Side-chain changes in a minibinder for an acyl carrier protein

The starting design was a 77-residue minibinder modelled against an acyl carrier protein from Actinomycetes. All structures and changes in binding described here were predicted by computation, not measured.

Target sequence: MTAEATLDTAELRELIADVLEVDGESITPEIDFVRDLGVDSLLAMELAVTLERQYQVKIESHEIGEVRTLSDISALLLRKLGTSAA

Starting design: SPRRRFEAALRYAQSSPALQRLAEENVGDSRDDFILAFMKFLFGHGRAHLSRATRRAEADALLAIISKRRRERGEEQ

Computed backbone of the complex, before any changes:
């Protein structure tokens, strides 16, 4: 059985909030970064680089460009961290 | 003002060999691939602490430079 990778959701939420310049409580599970917060390509790529540096993973432009929610980022990071650990 | 930020960013980018090289290396890339490369450049050169408005103006200036170079290359062929 593969060990479950863990991710500090509170830390992740605060990191995203800082990049997007919103309050952490604005990052609800259902909020759409594009529709609700107006994230464009510049913010998305800034987020990708910030996540790469914080979590020591590599994120391609197309991977972050399809992200809409906190859950999308969590899933992306867990996939990257699980692959790196494997 | 947005216009003054853009003009300052453009002058800075035109006078920066590192930014000119970044533009040249990425003239054939998609917009999103270039923007990612630019953000990596900012973090690697200690410019990630610049304001959001300044970073956006620099990105816009570089995209304008790339667009002009593409048109010039296309017109010469």
């Amino acid at each position: 059985m593969t060990a479950e990778a863990t991710l500090d959701t509170a830390e992740l939420r605060e990191l995203i909030a800082d990049v997007l310049e919103v309050d952490g409580e604005s990052i609800t599970p259902e909020i759409d970064f594009v529709r609700d917060l107006g994230v464009d390509s510049l913010l998305a790529m800034e987020l990708a680089v910030t996540l790469e540096r914080q979590y020591q993973v590599k994120i391609e432009s197309h991977e972050i460009g399809e992200v809409r929610t906190l859950s999308d980022i969590s899933a992306l990071l867990l996939r990257k961290l699980g692959t790196s650990a494997a | 003002s947005p216009r003054r930020r853009f003009e300052a960013a453009l002058r800075y980018a035109q006078s920066s060999p590192a930014l000119q090289r970044l533009a040249e290396e990425n003239v054939g890339d998609s917009r999103d691939d270039f923007i990612l490369a630019f953000m990596k450049f900012l973090f690697g050169h200690g410019r990630a602490h610049l304001s959001r408005a300044t970073r956006r103006a620099e990105a816009d200036a570089l995209l304008a430079i790339i667009s002009k170079r593409r048109r010039e290359r296309g017109e010469e062929q």

The binder met the target with its third and fourth helices. On helix 3, Ile35, Leu36, Met39 and Phe43 covered a hydrophobic patch built around target Leu42, Met45 and Val49, while binder Asp32 and Asp33 hydrogen-bonded to target Ser41 and Ser61. On helix 4, Arg52, Arg55 and Arg56 formed salt bridges with target Glu21, Glu46 and Asp40, respectively.

Each variant was made from, and compared with, the best design so far, called the template. Residues belong to the binder unless assigned to the target.

1. The variant p.Arg55Met/p.Arg56Ser was a far poorer predicted binder. The arginines had paired with target Glu46 and Asp40, and Arg56 had also leaned on target Leu42. The variant could not be placed reliably, but removing two positive charges opposite acidic residues was a plausible cause.

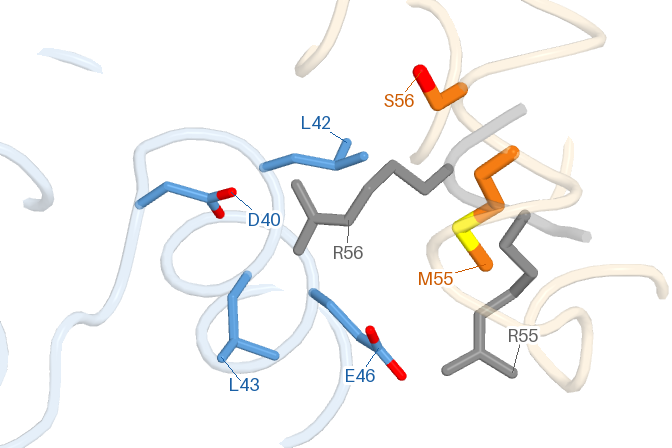
The p.Arg55Met/p.Arg56Ser sites, with old side chains in gray, new ones in orange, and target Asp40, Leu42, Leu43 and Glu46 in blue. Only one of the repeated predictions is pictured each time, with dashes for its possible hydrogen bonds; the text counts only contacts that most of the models share.

2. The pair p.Leu36Asn/p.Met39Tyr was predicted to diminish binding greatly. Both original side chains had rested against target Met45, within the hydrophobic patch. No dependable binding arrangement emerged, so the polar asparagine, the bulkier tyrosine or both could have been responsible.

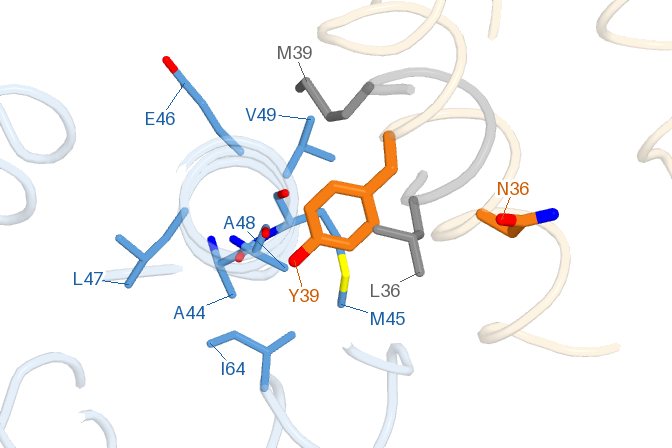
The p.Leu36Asn/p.Met39Tyr variant overlaid on the template's pose, near target Met45, Glu46 and Val49.

3. Together, p.Phe43Trp/p.Arg52Trp were predicted to be very harmful. Phe43 had lain against target Val49 and Arg53, and Arg52 had engaged target Glu21, Leu43 and the Val19 backbone. Added bulk or lost charge may have mattered, although the variant's position was too uncertain to tell.

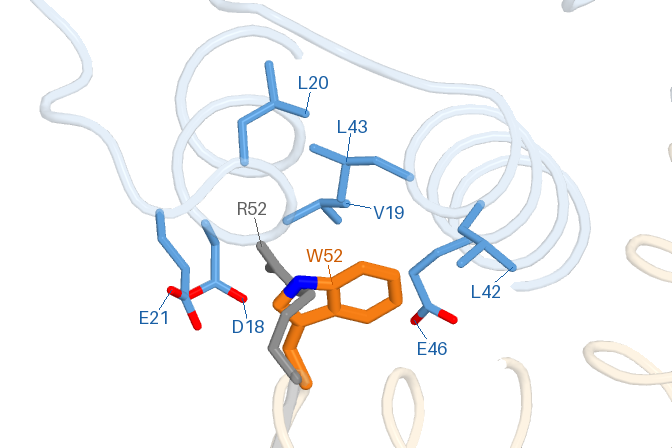
The p.Arg52Trp site beside target Val19, Glu21 and Leu43.

4. The variant p.Leu36Phe/p.Phe43Leu was a poorer predicted binder. Phe36 kept leucine's contacts with target Met45 and Ser61 and extended to target Ala48, Val49, Ile59 and Glu60. Leu43 retained the partners of the ring it replaced. Wider contact thus brought no net gain, and the contacts did not explain the decline.

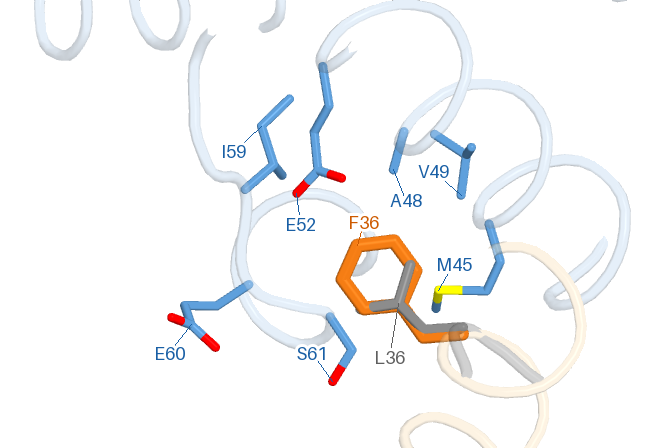
The p.Leu36Phe site among target Met45, Ala48, Val49, Ile59 and Ser61.

5. The single mutation p.Ala59Gln was predicted to diminish binding sharply. Ala59, on helix 4, had only grazed target Leu42. The variant gave no trustworthy complex, perhaps because a longer, polar side chain could not fit beside that leucine.

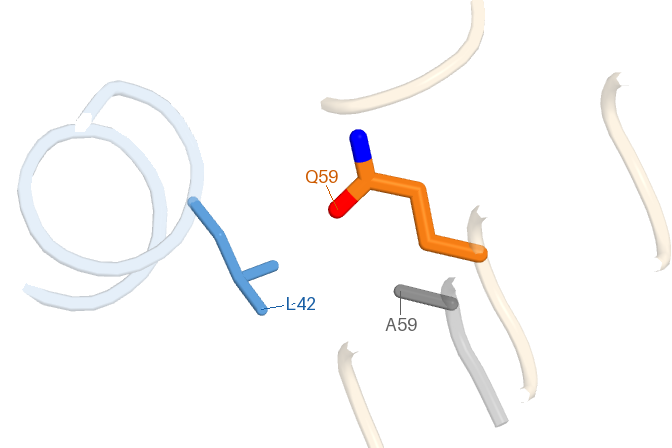
The p.Ala59Gln site next to target Leu42.

6. On its own, p.Arg52Ser made a much poorer predicted binder. Its placement was unresolved, but a short, neutral serine was unlikely to replace arginine's salt bridge to target Glu21, hydrogen bond to the target backbone and packing against target Leu43.

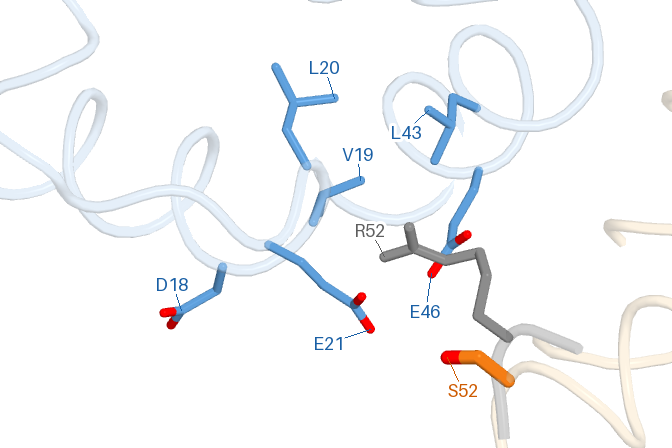
The p.Arg52Ser variant overlaid on the template's pose, near target Val19, Glu21 and Leu43.

7. The mutation p.Ile35His was predicted to boost binding greatly. Histidine preserved isoleucine's packing against target Ser41, Leu42 and Met45 and added a hydrogen bond to that serine, while binder Met39 lost contact with target Val49. A flat, partly polar ring apparently suited this edge of the patch. The variant became the template.

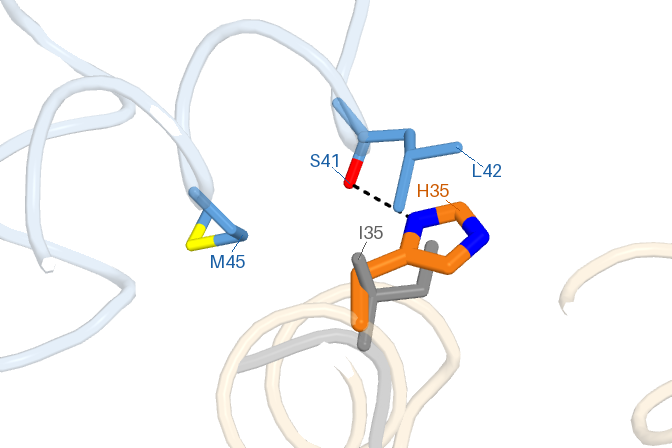
The p.Ile35His site with target Ser41, Leu42 and Met45.

8. The variant p.Asp29Ser/p.Lys40Arg was a better predicted binder. On helix 3, Lys40 had merely brushed target Val49 and Glu52, whereas Arg40 formed a salt bridge with that glutamate and a hydrogen bond to the target Ile59 backbone. Binder Leu36 also gained contact with target Glu60. Loop position 29 made no lasting contact in either form, so arginine was the likelier contributor, though it was not tested alone. Both mutations were carried forward.

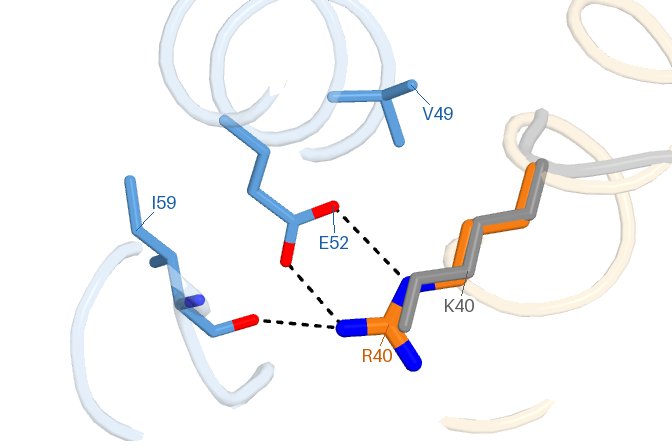
The p.Lys40Arg site with target Val49, Glu52 and Ile59.

9. The combination p.Phe38Trp/p.Arg52Met was predicted to be very harmful. Phe38, on helix 3, had sat against target Leu42, which tryptophan only skimmed. Met52 gave up the salt bridge to target Glu21 and a backbone hydrogen bond, here to target Leu20, and scarcely reached target Leu43. Either mutation could have contributed.

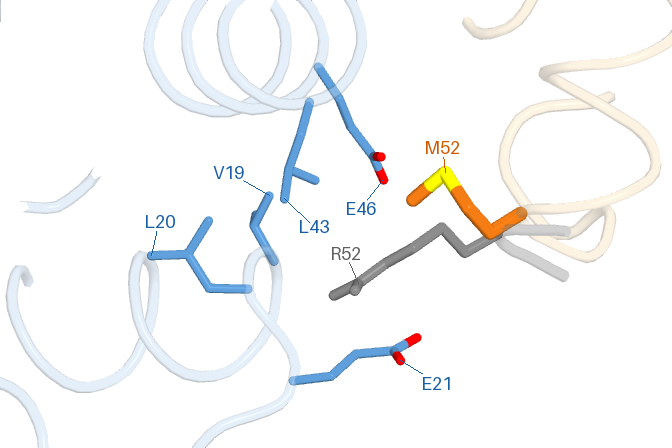
The p.Arg52Met site near target Leu20, Glu21 and Leu43.

10. With p.Asp33His/p.Met39Tyr, the design was a far poorer predicted binder. His33 lost the hydrogen bond to target Ser61, and Leu36 parted from target Glu60. Tyr39 hydrogen-bonded to target Glu46 and reached target Val49, but left target Met45. The new contacts seemingly could not offset those lost.

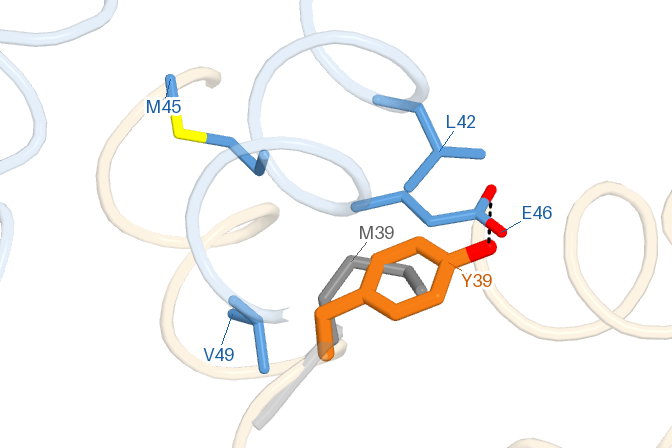
The p.Met39Tyr site facing target Leu42, Met45, Glu46 and Val49.

11. The pair p.Arg55Phe/p.Arg56His was predicted to diminish binding severely. Salt bridges to target Glu46 and Asp40 gave way to Phe55 packing and a His56 hydrogen bond, both with that glutamate. Although contacts appeared elsewhere, Asp32 and His35 lost their hydrogen bonds to target Ser41, suggesting that removing these charges disturbed helix 3 too.

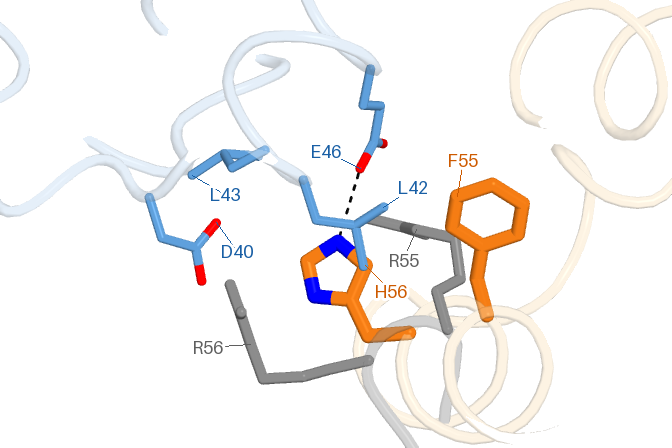
The p.Arg55Phe/p.Arg56His sites with target Asp40, Leu42 and Glu46.

12. The mutation p.Asp32Val was predicted to be harmful. Aspartate had hydrogen-bonded to target Ser41 and rested on target Met45, whereas valine made only glancing contacts. Its side chain offered no acceptor for the serine hydroxyl, which probably explained the cost.

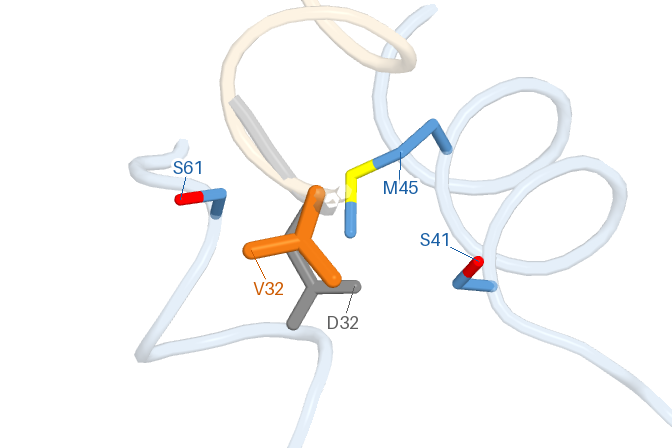
The p.Asp32Val site near target Ser41, Met45 and Ser61.

13. The mutation p.His35Phe was predicted to be harmless, with binding about unchanged. Phenylalanine lay against target Ser41, Leu42 and Met45 without histidine's hydrogen bond. Histidine's advantage over the β-branched isoleucine may therefore have owed more to shape than to that bond. The template kept His35.

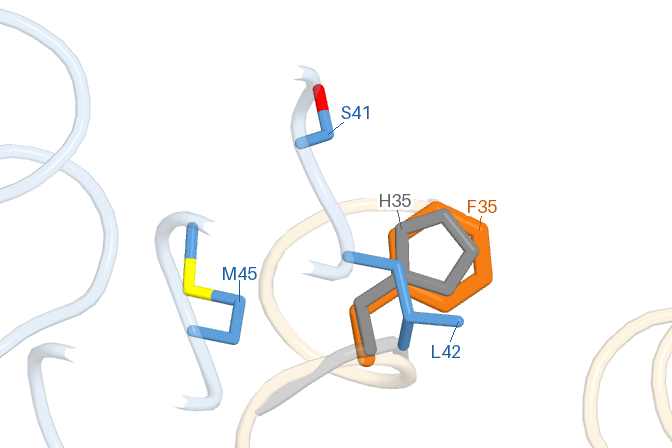
The p.His35Phe site with target Ser41, Leu42 and Met45.

14. The pair p.Arg55Lys/p.Glu75Leu was predicted to be helpful. Lys55 maintained the salt bridge to target Glu46 and also packed against it. Loop position 75 had no persistent target contact before or after, although removing a negative charge might have eased approach to an acidic surface. The effects were not separated, and both mutations entered the template.

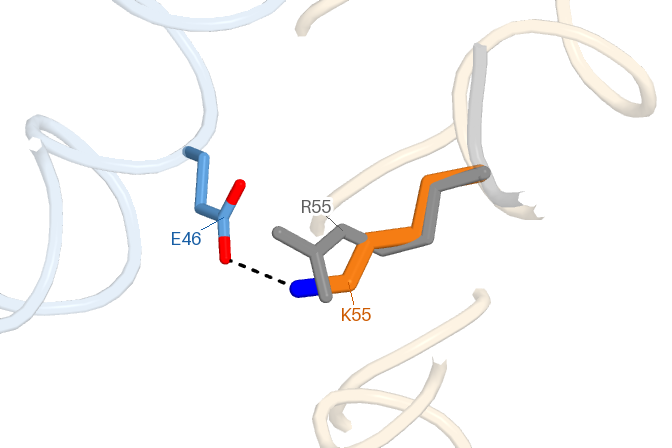
The p.Arg55Lys site opposite target Glu46.

15. The variant p.His35Leu/p.Arg69Lys was a comparable predicted binder and was not retained. Like phenylalanine, Leu35 covered target Ser41, Leu42 and Met45 without the hydrogen bond, again suggesting that packing sufficed. Position 69, on helix 4, made no regular contact either way.

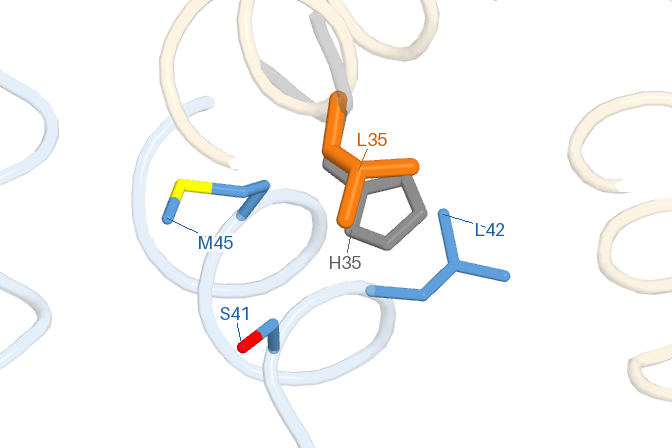
The p.His35Leu site with target Ser41, Leu42 and Met45.

16. The mutation p.Arg56Lys was predicted to be neutral. Lysine lost the salt bridge to target Asp40 and only lightly touched target Leu42. That bridge thus seemed dispensable, at least while the positive charge remained. Arg56 stayed in the template.

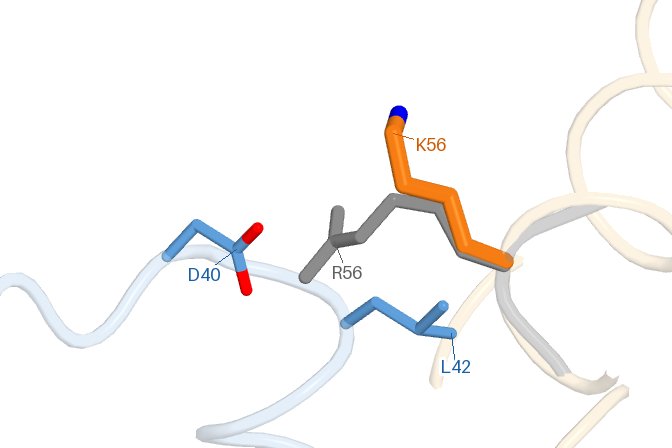
The p.Arg56Lys site beside target Asp40 and Leu42.

17. The combination p.His35Leu/p.Arg52Gln left predicted binding about the same and was not adopted. Leu35 packed against just Ser41 and Leu42 of the target, and Met39 lost target Val49. Gln52 exchanged arginine's contacts with target Val19, Glu21 and Leu43 for a hydrogen bond to target Glu46. This bond may have compensated, as methionine had formed no such link.

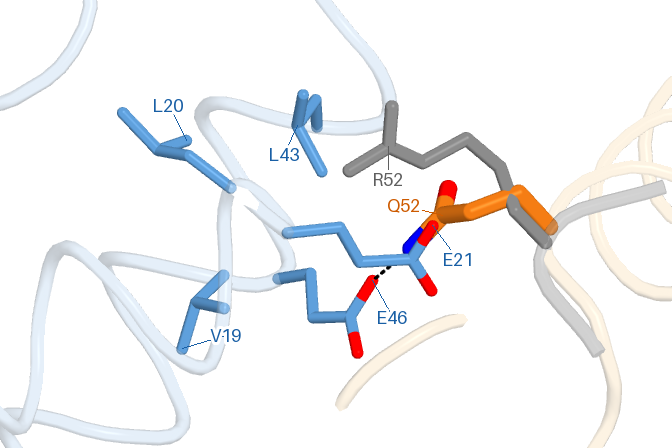
The p.Arg52Gln site among target Val19, Glu21, Leu43 and Glu46.

18. The pair p.His35Leu/p.Arg47Leu was predicted to make little difference, leaving the template unchanged. Leu35 again met target Ser41 and Leu42, without histidine's hydrogen bond or contact with target Met45. Neither residue at loop position 47 engaged the target consistently, which probably explained the tolerance there.

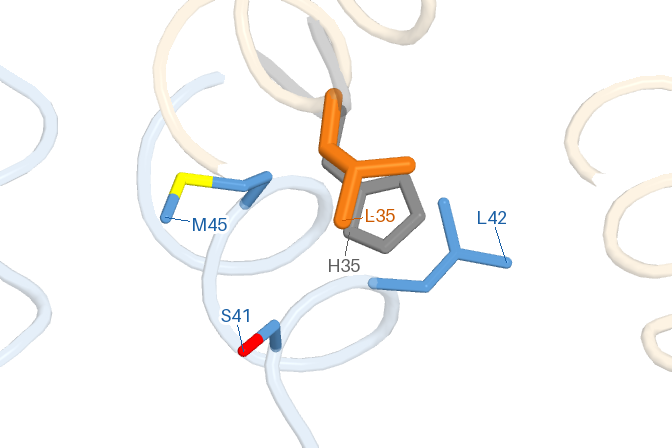
The p.His35Leu site in this variant, near target Ser41, Leu42 and Met45.

19. The variant p.His35Leu/p.Phe43Tyr was a similar predicted binder and was not kept. Leu35 traded the hydrogen bond to target Ser41 for packing. Tyr43 preserved the ring's contacts with target Glu46, Val49 and Arg53 and added hydrogen bonds to target Glu46 and Thr50. These may only have repaid the cost of taking the hydroxyl out of water.

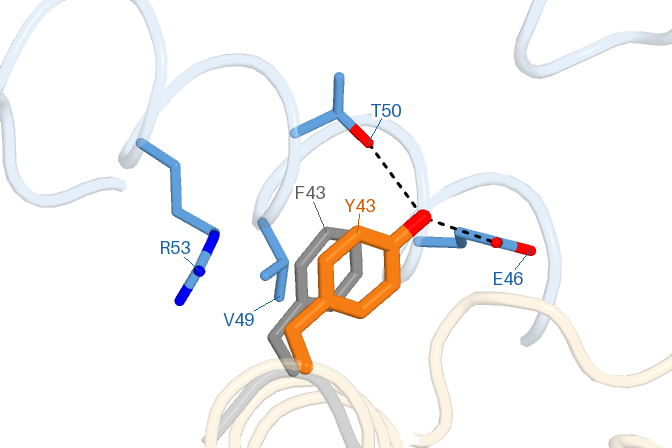
The p.Phe43Tyr site with target Glu46, Val49, Thr50 and Arg53.

The best design overall was variant 14, carrying p.Asp29Ser/p.Ile35His/p.Lys40Arg/p.Arg55Lys/p.Glu75Leu. It was a far better predicted binder than the start, and its interface was modelled with confidence.

Final design: SPRRRFEAALRYAQSSPALQRLAEENVGSSRDDFHLAFMRFLFGHGRAHLSRATKRAEADALLAIISKRRRERGLEQ

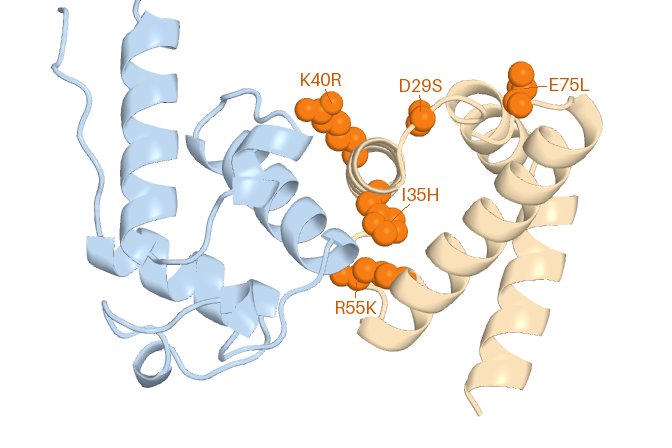
The final complex, with the target in pale blue, the binder in pale orange and side chains that differ from the start as orange spheres.

The predictions favored a binder that covered target Leu42, Met45 and Val49 with hydrophobic side chains, here Leu36, Phe38, Met39 and Phe43, with tyrosine also tolerated at 43. Position 35 did much better with histidine than isoleucine, and phenylalanine or leucine served about as well as histidine. At the edge of the patch, Asp32 and Asp33 supplied hydrogen-bond acceptors for the target's serines.

Around this core, the predictions favored positive side chains facing the target's acidic residues: arginine at 40, lysine at 55, and either at 56. Position 52 appeared to need a long, polar hydrogen-bond donor such as arginine or glutamine. The clearest things to avoid were serine at 52, valine at 32 and glutamine in place of the small Ala59. Removing both charges at 55 and 56 was also disfavored, as were the variants carrying tyrosine at 39 or replacing Leu36, although those mutations were only tested in pairs.